# Fitting a nanobody to a Rhizophagus lysozyme

The site on this Rhizophagus lysozyme posed a problem of mixed chemistry. Leucines and aromatic rings lay among acidic and basic side chains, so a binder had to cover oily surface without stranding polar groups away from water. The structures and outcomes described here are unverified predictions from a structural model, not measurements.

The target sequence was: MSLFKENFYDDPVGITTIGYGHNCKANKDSDKIKAPISIKEAEELLRKDLVKFEDYVNKQVPELNSNQFSAVVSFAYNLGCDKLRTSILLKKLKAGDTQGASEEFGRWVHAKRKRLPGLVRRREDERQLFLKK

The starting nanobody was: QVQLVETGGGLVQAGGSLRLSCAASGNTSSYLGMGWFRQAPGKQRELVAAIYLFGILNYADSVKGRFTISRDNTKGSVYLQMNSLKPEDTAVYYCAALRVGPDGELTEYWGRGTQVTVSS

Co-folded model of the target and the binder:
């Protein structure tokens, strides 16, 4: 009885997930994880996810403030570092165009070629956090 | 110690709606996951909906399309919008939250629960 999930499941937008919300699509690791997993394995996945995405964003844009950093990490975690790397959002961040970057969050609202209300909400939450002083 | 307080339960007619809220007390502002569980008389407690870090969601099959979990990250609050309620949704609803505890261990905290009763 727990927020922990020992077996794979799909979230509402079709992302294969396990543990404490580990996104197997973003990490490209569903083939590397043998379910059922233990609570300890889920904790390790969660801690690695946080470190991995934080390190990537920090290497790409080290000058972000705390709110901007958290928003971009959330974006990268949901979509994968590959998607962030090729995004116009990241290009604008590297160019110092903070306002323009904030407007790019709203483009990323599709899964399986469908616009999903859950992604719309998530992108707007990320944009608001990004803009919060 | 983290305490979670559920509000918004009550009696509602079948087909109606309720919105549950869960607020953390004390010095906590961020959680790695939050969710709602329910327990009907004589049944085991079951997951209803969860929202994890970065917005990954899980819903029980029985509530998909009717219930929506959402979260206010700045307040550390989680909400459950329950639409098209059925008598089978009658249960005590519990809030749960996941965070790193004072000892550095990943710990789940639980609320006291709020009763939801759906009359036919």
């Amino acid at each position: 009885m727990s927020l922990f999930k020992e077996n794979f499941y799909d979230d509402p937008v079709g992302i294969t997930t396990i543990g404490y919300g580990h996104n197997c699509k973003a990490n490209k690791d569903s083939d590397k994880i043998k379910a059922p997993i233990s609570i300890k394995e889920a904790e390790e996945l969660l801690r690695k996810d946080l470190v991995k995405f934080e390190d990537y964003v920090n290497k790409q844009v080290p000058e972000l403030n705390s709110n901007q950093f958290s928003a971009v990490v959330s974006f990268a975690y949901n979509l994968g570092c590959d998607k962030l790397r090729t995004s116009i959002l990241l290009k604008k961040l590297k160019a110092g165009d903070t306002q323009g970057a904030s407007e790019e969050f709203g483009r990323w609202v599709h899964a399986k070629r469908k616009r999903l209300p859950g992604l719309v909400r998530r992108r707007e939450d990320e944009r608001q956090l990004f803009l919060k002083k | 110690q983290v305490q979670l307080v559920e509000t918004g339960g009550g009696l509602v007619q079948a087909g109606g709606s309720l919105r549950l809220s869960c607020a953390a007390s004390g010095n906590t502002s961020s959680y790695l996951g939050m969710g709602w569980f329910r327990q009907a008389p004589g049944k085991q407690r079951e997951l209803v909906a969860a929202i994890y870090l970065f917005g990954i969601l899980n819903y029980a099959d029985s509530v998909k399309g009717r219930f929506t979990i959402s979260r206010d990250n700045t307040k550390g609050s989680v909400y459950l919008q329950m639409n098209s309620l059925k008598p089978e949704d009658t249960a005590v609803y519990y809030c749960a939250a996941l965070r790193v505890g004072p000892d550095g261990e990943l710990t789940e905290y639980w609320g006291r629960g709020t009763q939801v009763t759906v009359s036919s």

Residues are numbered sequentially along each chain, not by an antibody scheme. A script chose the mutations, all in the nanobody's binding loops (CDR1, CDR2 and CDR3). Each variant was built on and compared with the current lead, the best design up to that point.

## 1. Position 58

The first variant changed asparagine 58 to alanine in CDR2, where the asparagine had rested against the target's Tyr9. The mutation was expected to leave the complex about as strong as before, and the starting design remained the lead.

Ala58 still reached Tyr9, suggesting that this contact did not need the amide. Elsewhere, the binder's Glu108 lost its hydrogen bond to the target's Ser2.

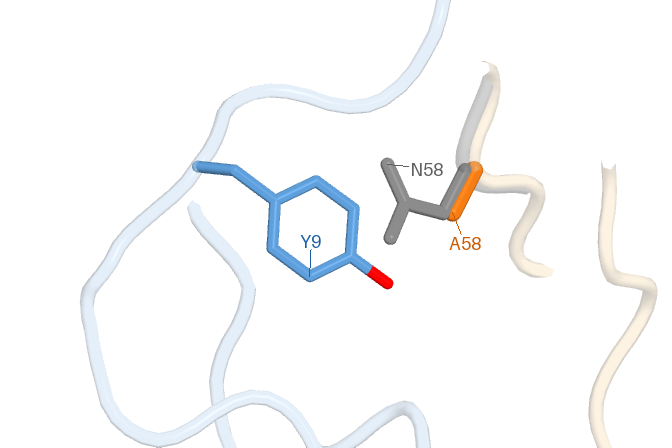
Asparagine 58 to alanine beside the target's Tyr9, with the old binder laid onto the new pose; close-ups show old side chains in gray, new ones in orange and target residues in blue. These views use one predicted model apiece and draw its polar contacts as dashes; some don't hold up in repeat predictions, and the text doesn't count them.

## 2. Positions 34, 55 and 105

This variant combined methionine 34 to glutamate, glycine 55 to arginine and glutamate 105 to proline. Met34 had grazed the target's Leu3 and Gly55 its Arg122, while Glu105 sat near the like-charged Glu43. There was reason to expect much weaker binding, and the mutations were dropped.

The model could not place this binder reliably. A charge at a normally buried position, an arginine near the target's Arg122 or a proline constraining CDR3 could each have been responsible.

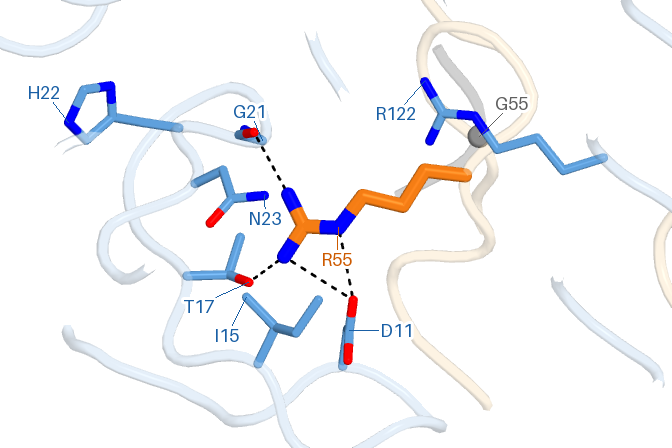
Glycine 55 to arginine, with target residues including Thr17, Gly21 and Arg122.

## 3. Positions 56 and 106

Next came isoleucine 56 to asparagine and leucine 106 to phenylalanine. Ile56 had lain against the target's Thr17, Gly21 and Asn23, and Leu106 against its Tyr20, Glu43 and Leu46. Predicted affinity came out ahead, making this the current lead.

Asn56 hydrogen-bonded to the target's Asp11 and Thr17, while Phe106 covered Glu43, Leu46 and Arg47. The binder's Leu57 gained a backbone hydrogen bond to Tyr9, and its Leu53 left Leu50. An amide plausibly suited the polar patch, and a ring the broad helix surface, but their contributions could not be separated.

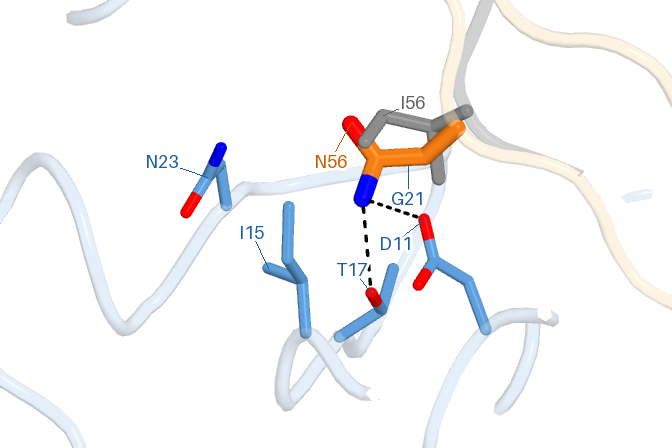
Isoleucine 56 to asparagine near the target's Asp11, Thr17 and Gly21, with the old binder laid onto the new pose.

## 4. Positions 29, 57 and 58

The mutations were serine 29 to arginine, leucine 57 to tyrosine and asparagine 58 to histidine. Ser29 had brushed the target's Arg122, Leu57 had touched Pro12 and bonded through its backbone to Tyr9, and Asn58 had met Lys5 and Tyr9. Per the model, binding fell steeply, so the lead stood.

No dependable pose emerged. Repulsion between the new arginine and the target's Arg122, or crowding from adjacent new rings, was possible but untested.

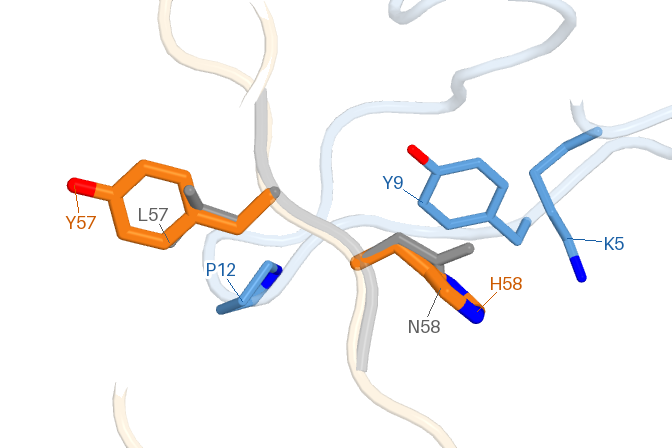
Leucine 57 to tyrosine and asparagine 58 to histidine, laid onto the earlier pose beside the target's Lys5, Tyr9 and Pro12.

## 5. Positions 30 and 108

This variant paired serine 30 to tyrosine with glutamate 108 to isoleucine. Ser30 had touched the target's Tyr77, and Glu108 had lain along Ser2 and Leu3, hydrogen-bonding to the serine and to the leucine's backbone. The predicted outcome was a large loss of affinity, and neither mutation was kept.

The binder's placement became uncertain. Isoleucine could not supply those side-chain hydrogen bonds, though the much bulkier residue at 30 may equally have mattered.

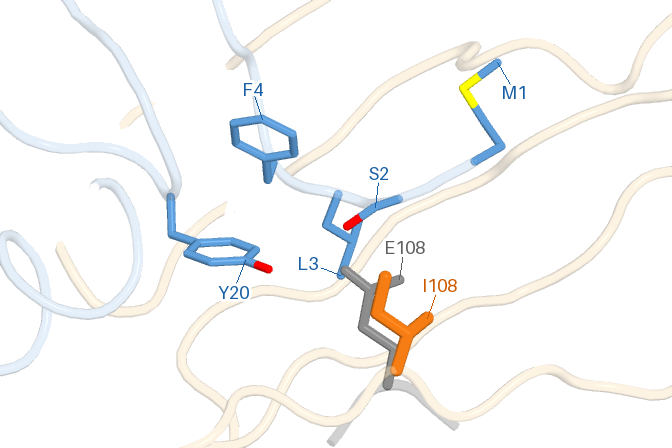
Glutamate 108 to isoleucine, laid onto the earlier pose near the target's Ser2, Leu3 and Tyr20.

## 6. Positions 57, 58 and 108

Here the mutations were leucine 57 to histidine, asparagine 58 to leucine and glutamate 108 to phenylalanine. The CDR2 pair had contacted the target's Lys5, Tyr9 and Pro12, and Glu108 its Ser2 and Leu3. The set was expected to weaken the complex greatly and was discarded.

Again there was no trustworthy pose. Both this variant and the previous one made position 108 nonpolar, hinting that its hydrogen bonding mattered, but neither isolated that mutation.

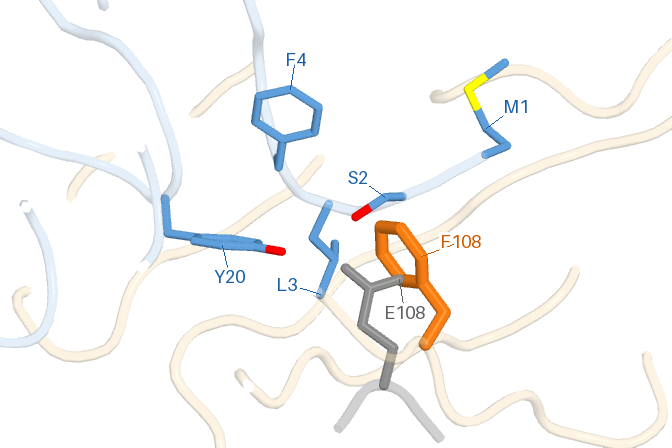
Glutamate 108 to phenylalanine, laid onto the earlier pose near the target's Ser2, Leu3 and Tyr20.

## 7. Position 53

A single mutation, leucine 53 to alanine, shortened a CDR2 side chain that had leaned on the target's Tyr77. There was reason to expect neither stronger nor weaker binding, so variant 3 remained the lead.

Ala53 made no lasting contact, but the binder's Phe106 reached the target's Leu50 and its Glu108 bonded to Tyr20. Either the leucine had contributed little or these gains offset its removal.

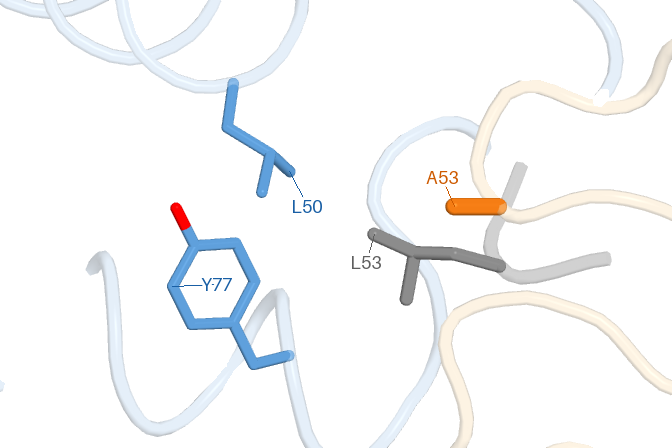
Leucine 53 to alanine, with the target's Leu50 and Tyr77.

## 8. Position 53

The same residue, with its contact to the target's Tyr77, was now changed from leucine 53 to valine. Predicted affinity came out ahead, and this became the current lead.

Val53 kept Tyr77 and added a backbone hydrogen bond to the target's Arg122. The pose shifted: the binder's Phe54 gained Gly21, Leu46 and a backbone bond to Asn78, while its Leu32 left Leu46. Valine was probably compact enough to let the loop settle, yet large enough to hold the contact that alanine had lost.

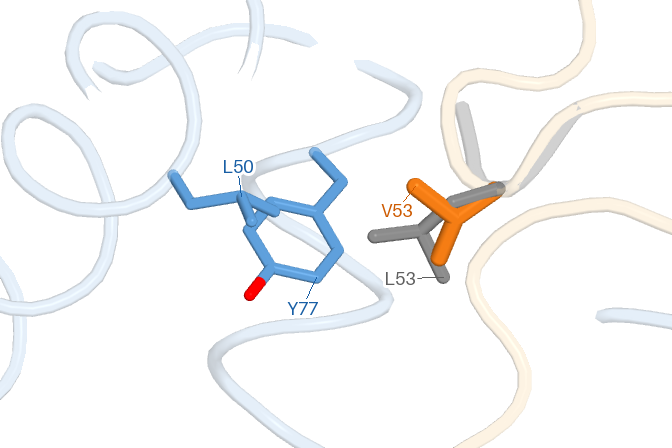
Leucine 53 to valine beside the target's Leu50 and Tyr77, with the old binder laid onto the new pose.

## 9. Positions 52, 98 and 106

This variant carried tyrosine 52 to glycine, leucine 98 to phenylalanine and phenylalanine 106 to arginine. Tyr52 had bonded to the backbone of the target's Leu3 and covered Tyr20 and Gly21. Leu98 had also met Tyr20, and Phe106 had spanned Glu43, Leu46, Arg47 and Leu50. Modelled binding dropped sharply, and the lead was retained.

No convincing complex was found. Removing the tyrosine, enlarging residue 98 and placing a charge near the target's leucines and Arg47 were all plausible causes.

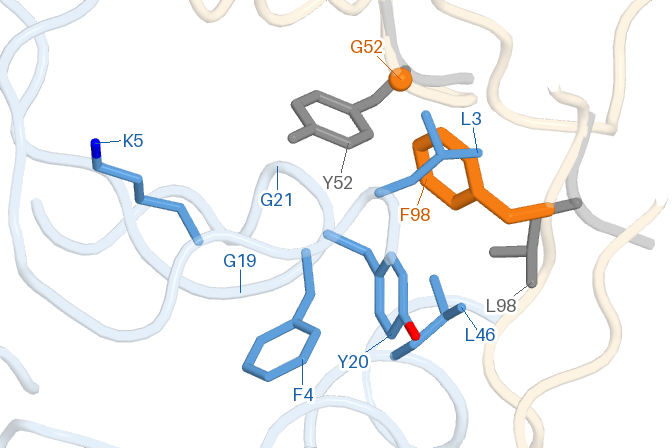
Tyrosine 52 to glycine and leucine 98 to phenylalanine, laid onto the earlier pose near the target's Leu3, Tyr20 and Gly21.

## 10. Positions 33, 100 and 108

The mutations were glycine 33 to alanine, valine 100 to leucine and glutamate 108 to asparagine. Gly33 had only skimmed the target's Leu3, Val100 had no steady partner, and Glu108 had bonded to Ser2 and the Leu3 backbone. The prediction was a gain of affinity, and all three were carried forward.

Ala33 packed against Leu3, Leu100 brushed Leu50, and Asn108 kept the bond to Ser2 while releasing Leu3. The binder's Leu32 regained Leu46, but its Asn56 lost the bonds to Asp11 and Thr17, which therefore seemed dispensable. Added nonpolar contact may have helped, though no single mutation could be credited.

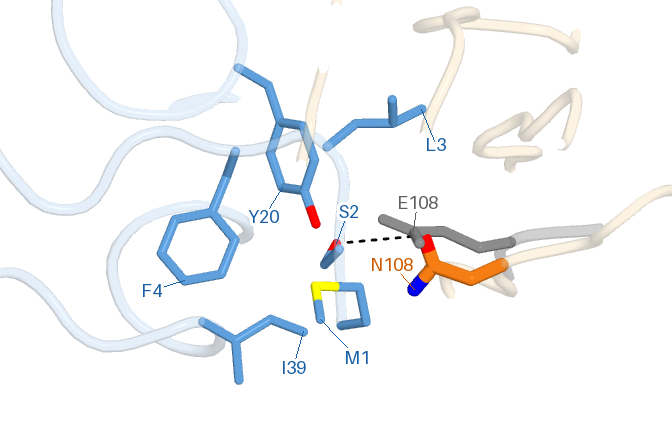
Glutamate 108 to asparagine, with target residues including Ser2, Leu3 and Tyr20.

## 11. Positions 50 and 106

Next were alanine 50 to glycine and phenylalanine 106 to tyrosine. Ala50 had lightly touched the target's Leu3, and Phe106 had rested on Glu43, Leu46 and Arg47. The pair was expected to weaken the complex markedly and was not kept.

The pose moved, and Gly50 made no stable contact. Tyr106 retained the ring's partners and added a hydrogen bond to the target's Arg47 backbone. These contacts did not explain the loss; glycine may have loosened CDR2, or the hydroxyl may have displaced the binder.

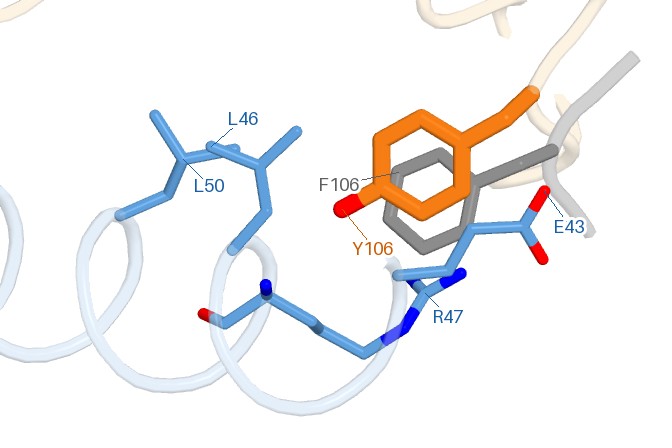
Phenylalanine 106 to tyrosine, with the target's Glu43, Leu46, Arg47 and Leu50.

## 12. Position 53

This variant changed valine 53 to methionine. The valine had touched the target's Tyr77 and bonded through its backbone to Arg122. There was reason to expect far weaker binding, so variant 10 stayed the lead.

Met53 reached Leu50 as well as Tyr77, but the Arg122 bond vanished and the pose shifted. The binder's Phe54 lost Gly21, Leu46 and Leu50, picking up Cys81, while its Asn56 recovered Asp11 and Thr17. The longer side chain probably pushed the neighboring ring out of its seat, consistent with valine's advantage over leucine.

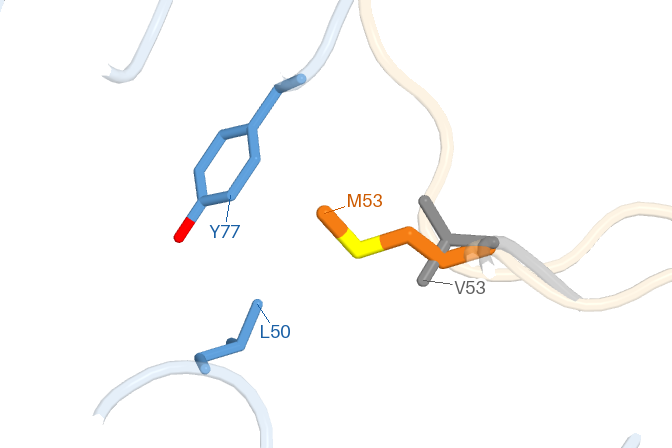
Valine 53 to methionine beside the target's Leu50 and Tyr77, with the old binder laid onto the new pose.

## 13. Positions 29, 57 and 104

The mutations were serine 29 to threonine, leucine 57 to phenylalanine and glycine 104 to arginine. Ser29 had grazed the target's Ser70, Leu57 had sat on Pro12, and Gly104 had made a backbone hydrogen bond to Arg47. Predicted affinity came out ahead, giving a new lead.

Arg104 kept that bond and formed a salt bridge with the target's Glu54. Phe57 lay on Pro12, Thr29 skimmed Leu129, and the binder's Phe54 left Leu50. The charge pair and the ring against proline were both plausible contributors. Evidently position 57 could accept a ring, so ring size there was unlikely to explain variants 4 and 6 by itself.

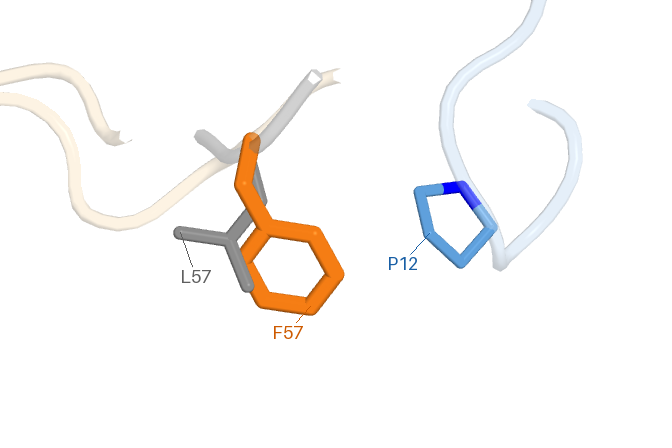
Leucine 57 to phenylalanine, with the target's Pro12.

## 14. Positions 54 and 106

This variant joined phenylalanine 54 to tyrosine with phenylalanine 106 to leucine. Phe54 had nestled among the target's Gly21, Leu46, Asp49, Phe53 and Tyr77, with a backbone bond to Asn78. Phe106 had covered Glu43, Leu46, Arg47 and Leu50. Per the model, binding declined steeply, and the lead held.

Tyr54 hydrogen-bonded to the target's Asp49 but lost Leu46 and Phe53. Leu106 missed Leu50, and the binder's Phe57 left Pro12. Poorer nonpolar packing at either mutated position could have been the cause.

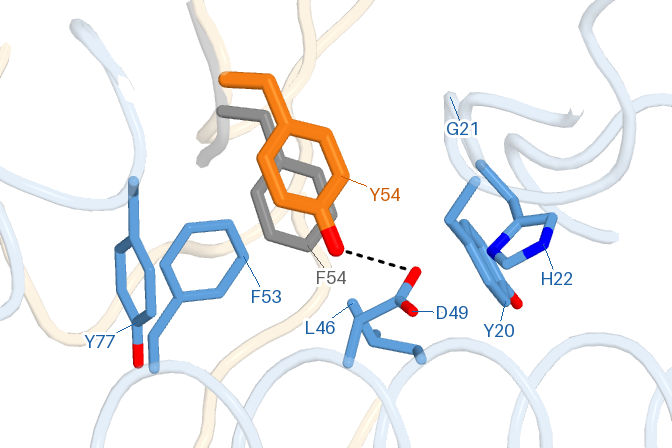
Phenylalanine 54 to tyrosine, with target residues including Leu46, Asp49, Phe53 and Tyr77.

## 15. Position 54

Phenylalanine 54 to tyrosine was then made alone, in the same pocket between the target's Gly21, Leu46, Asp49, Phe53 and Tyr77. The predicted outcome was a large loss of affinity, and the mutation was dropped.

Tyr54 bonded to Asp49 and, through its backbone, to Asn78 and Arg122, but again lost the target's Phe53. The binder's Phe106 left Leu50, and its Asn73 stopped packing against Asp125. The hydroxyl probably cost more in fit and lost hydration than its bond repaid. Because it sufficed for a large loss, variant 14 said little about leucine at 106.

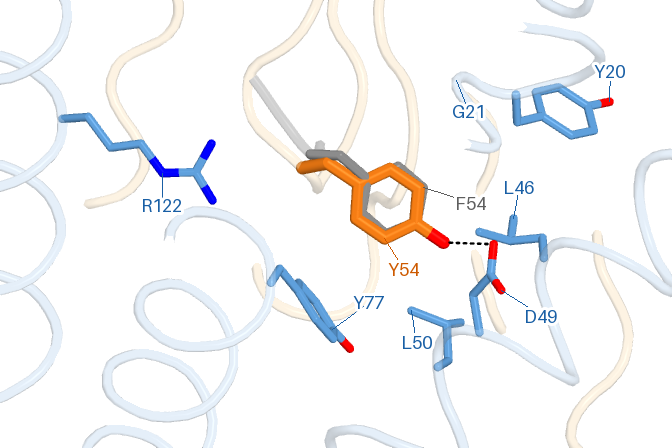
Phenylalanine 54 to tyrosine, with target residues including Leu46, Asp49, Tyr77 and Arg122.

## What this target wants from a binder

Variant 13 was the best design, with a confidently modelled interface and far stronger predicted binding than the start. It carried Thr29, Ala33, Val53, Asn56, Phe57, Leu100, Arg104, Phe106 and Asn108.

Its sequence was: QVQLVETGGGLVQAGGSLRLSCAASGNTTSYLAMGWFRQAPGKQRELVAAIYVFGNFNYADSVKGRFTISRDNTKGSVYLQMNSLKPEDTAVYYCAALRLGPDREFTNYWGRGTQVTVSS

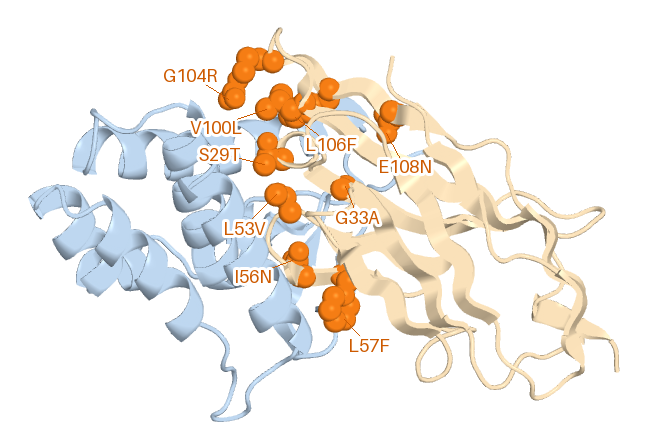
The final complex, with the target in pale blue, the binder in pale orange and side chains that differ from the start as orange spheres.

The predictions most clearly favored a compact valine at binder position 53, against the target's Tyr77, and phenylalanine at 54, in the pocket lined by Leu46 and Phe53. They argued against methionine at 53 and tyrosine at 54, even though each made new contacts.

Other preferences rested on combined mutations and were less certain. The favored design placed phenylalanine at 106 over the target's Leu46 and Leu50, another at 57 on Pro12, arginine at 104 near Glu54, and alanine at 33 against Leu3. Asparagine served at 56 and 108, whereas nonpolar residues at 108, and tyrosine or arginine at 106, appeared only in much poorer variants.

The binder's Phe37, Tyr52 and Leu98 held the target's N-terminal residues and Tyr20, and its Glu105 paired with Arg47, so these seemed worth preserving. Overall, the predictions favored closely fitted nonpolar side chains, and disfavored trading that fit for an extra hydrogen bond.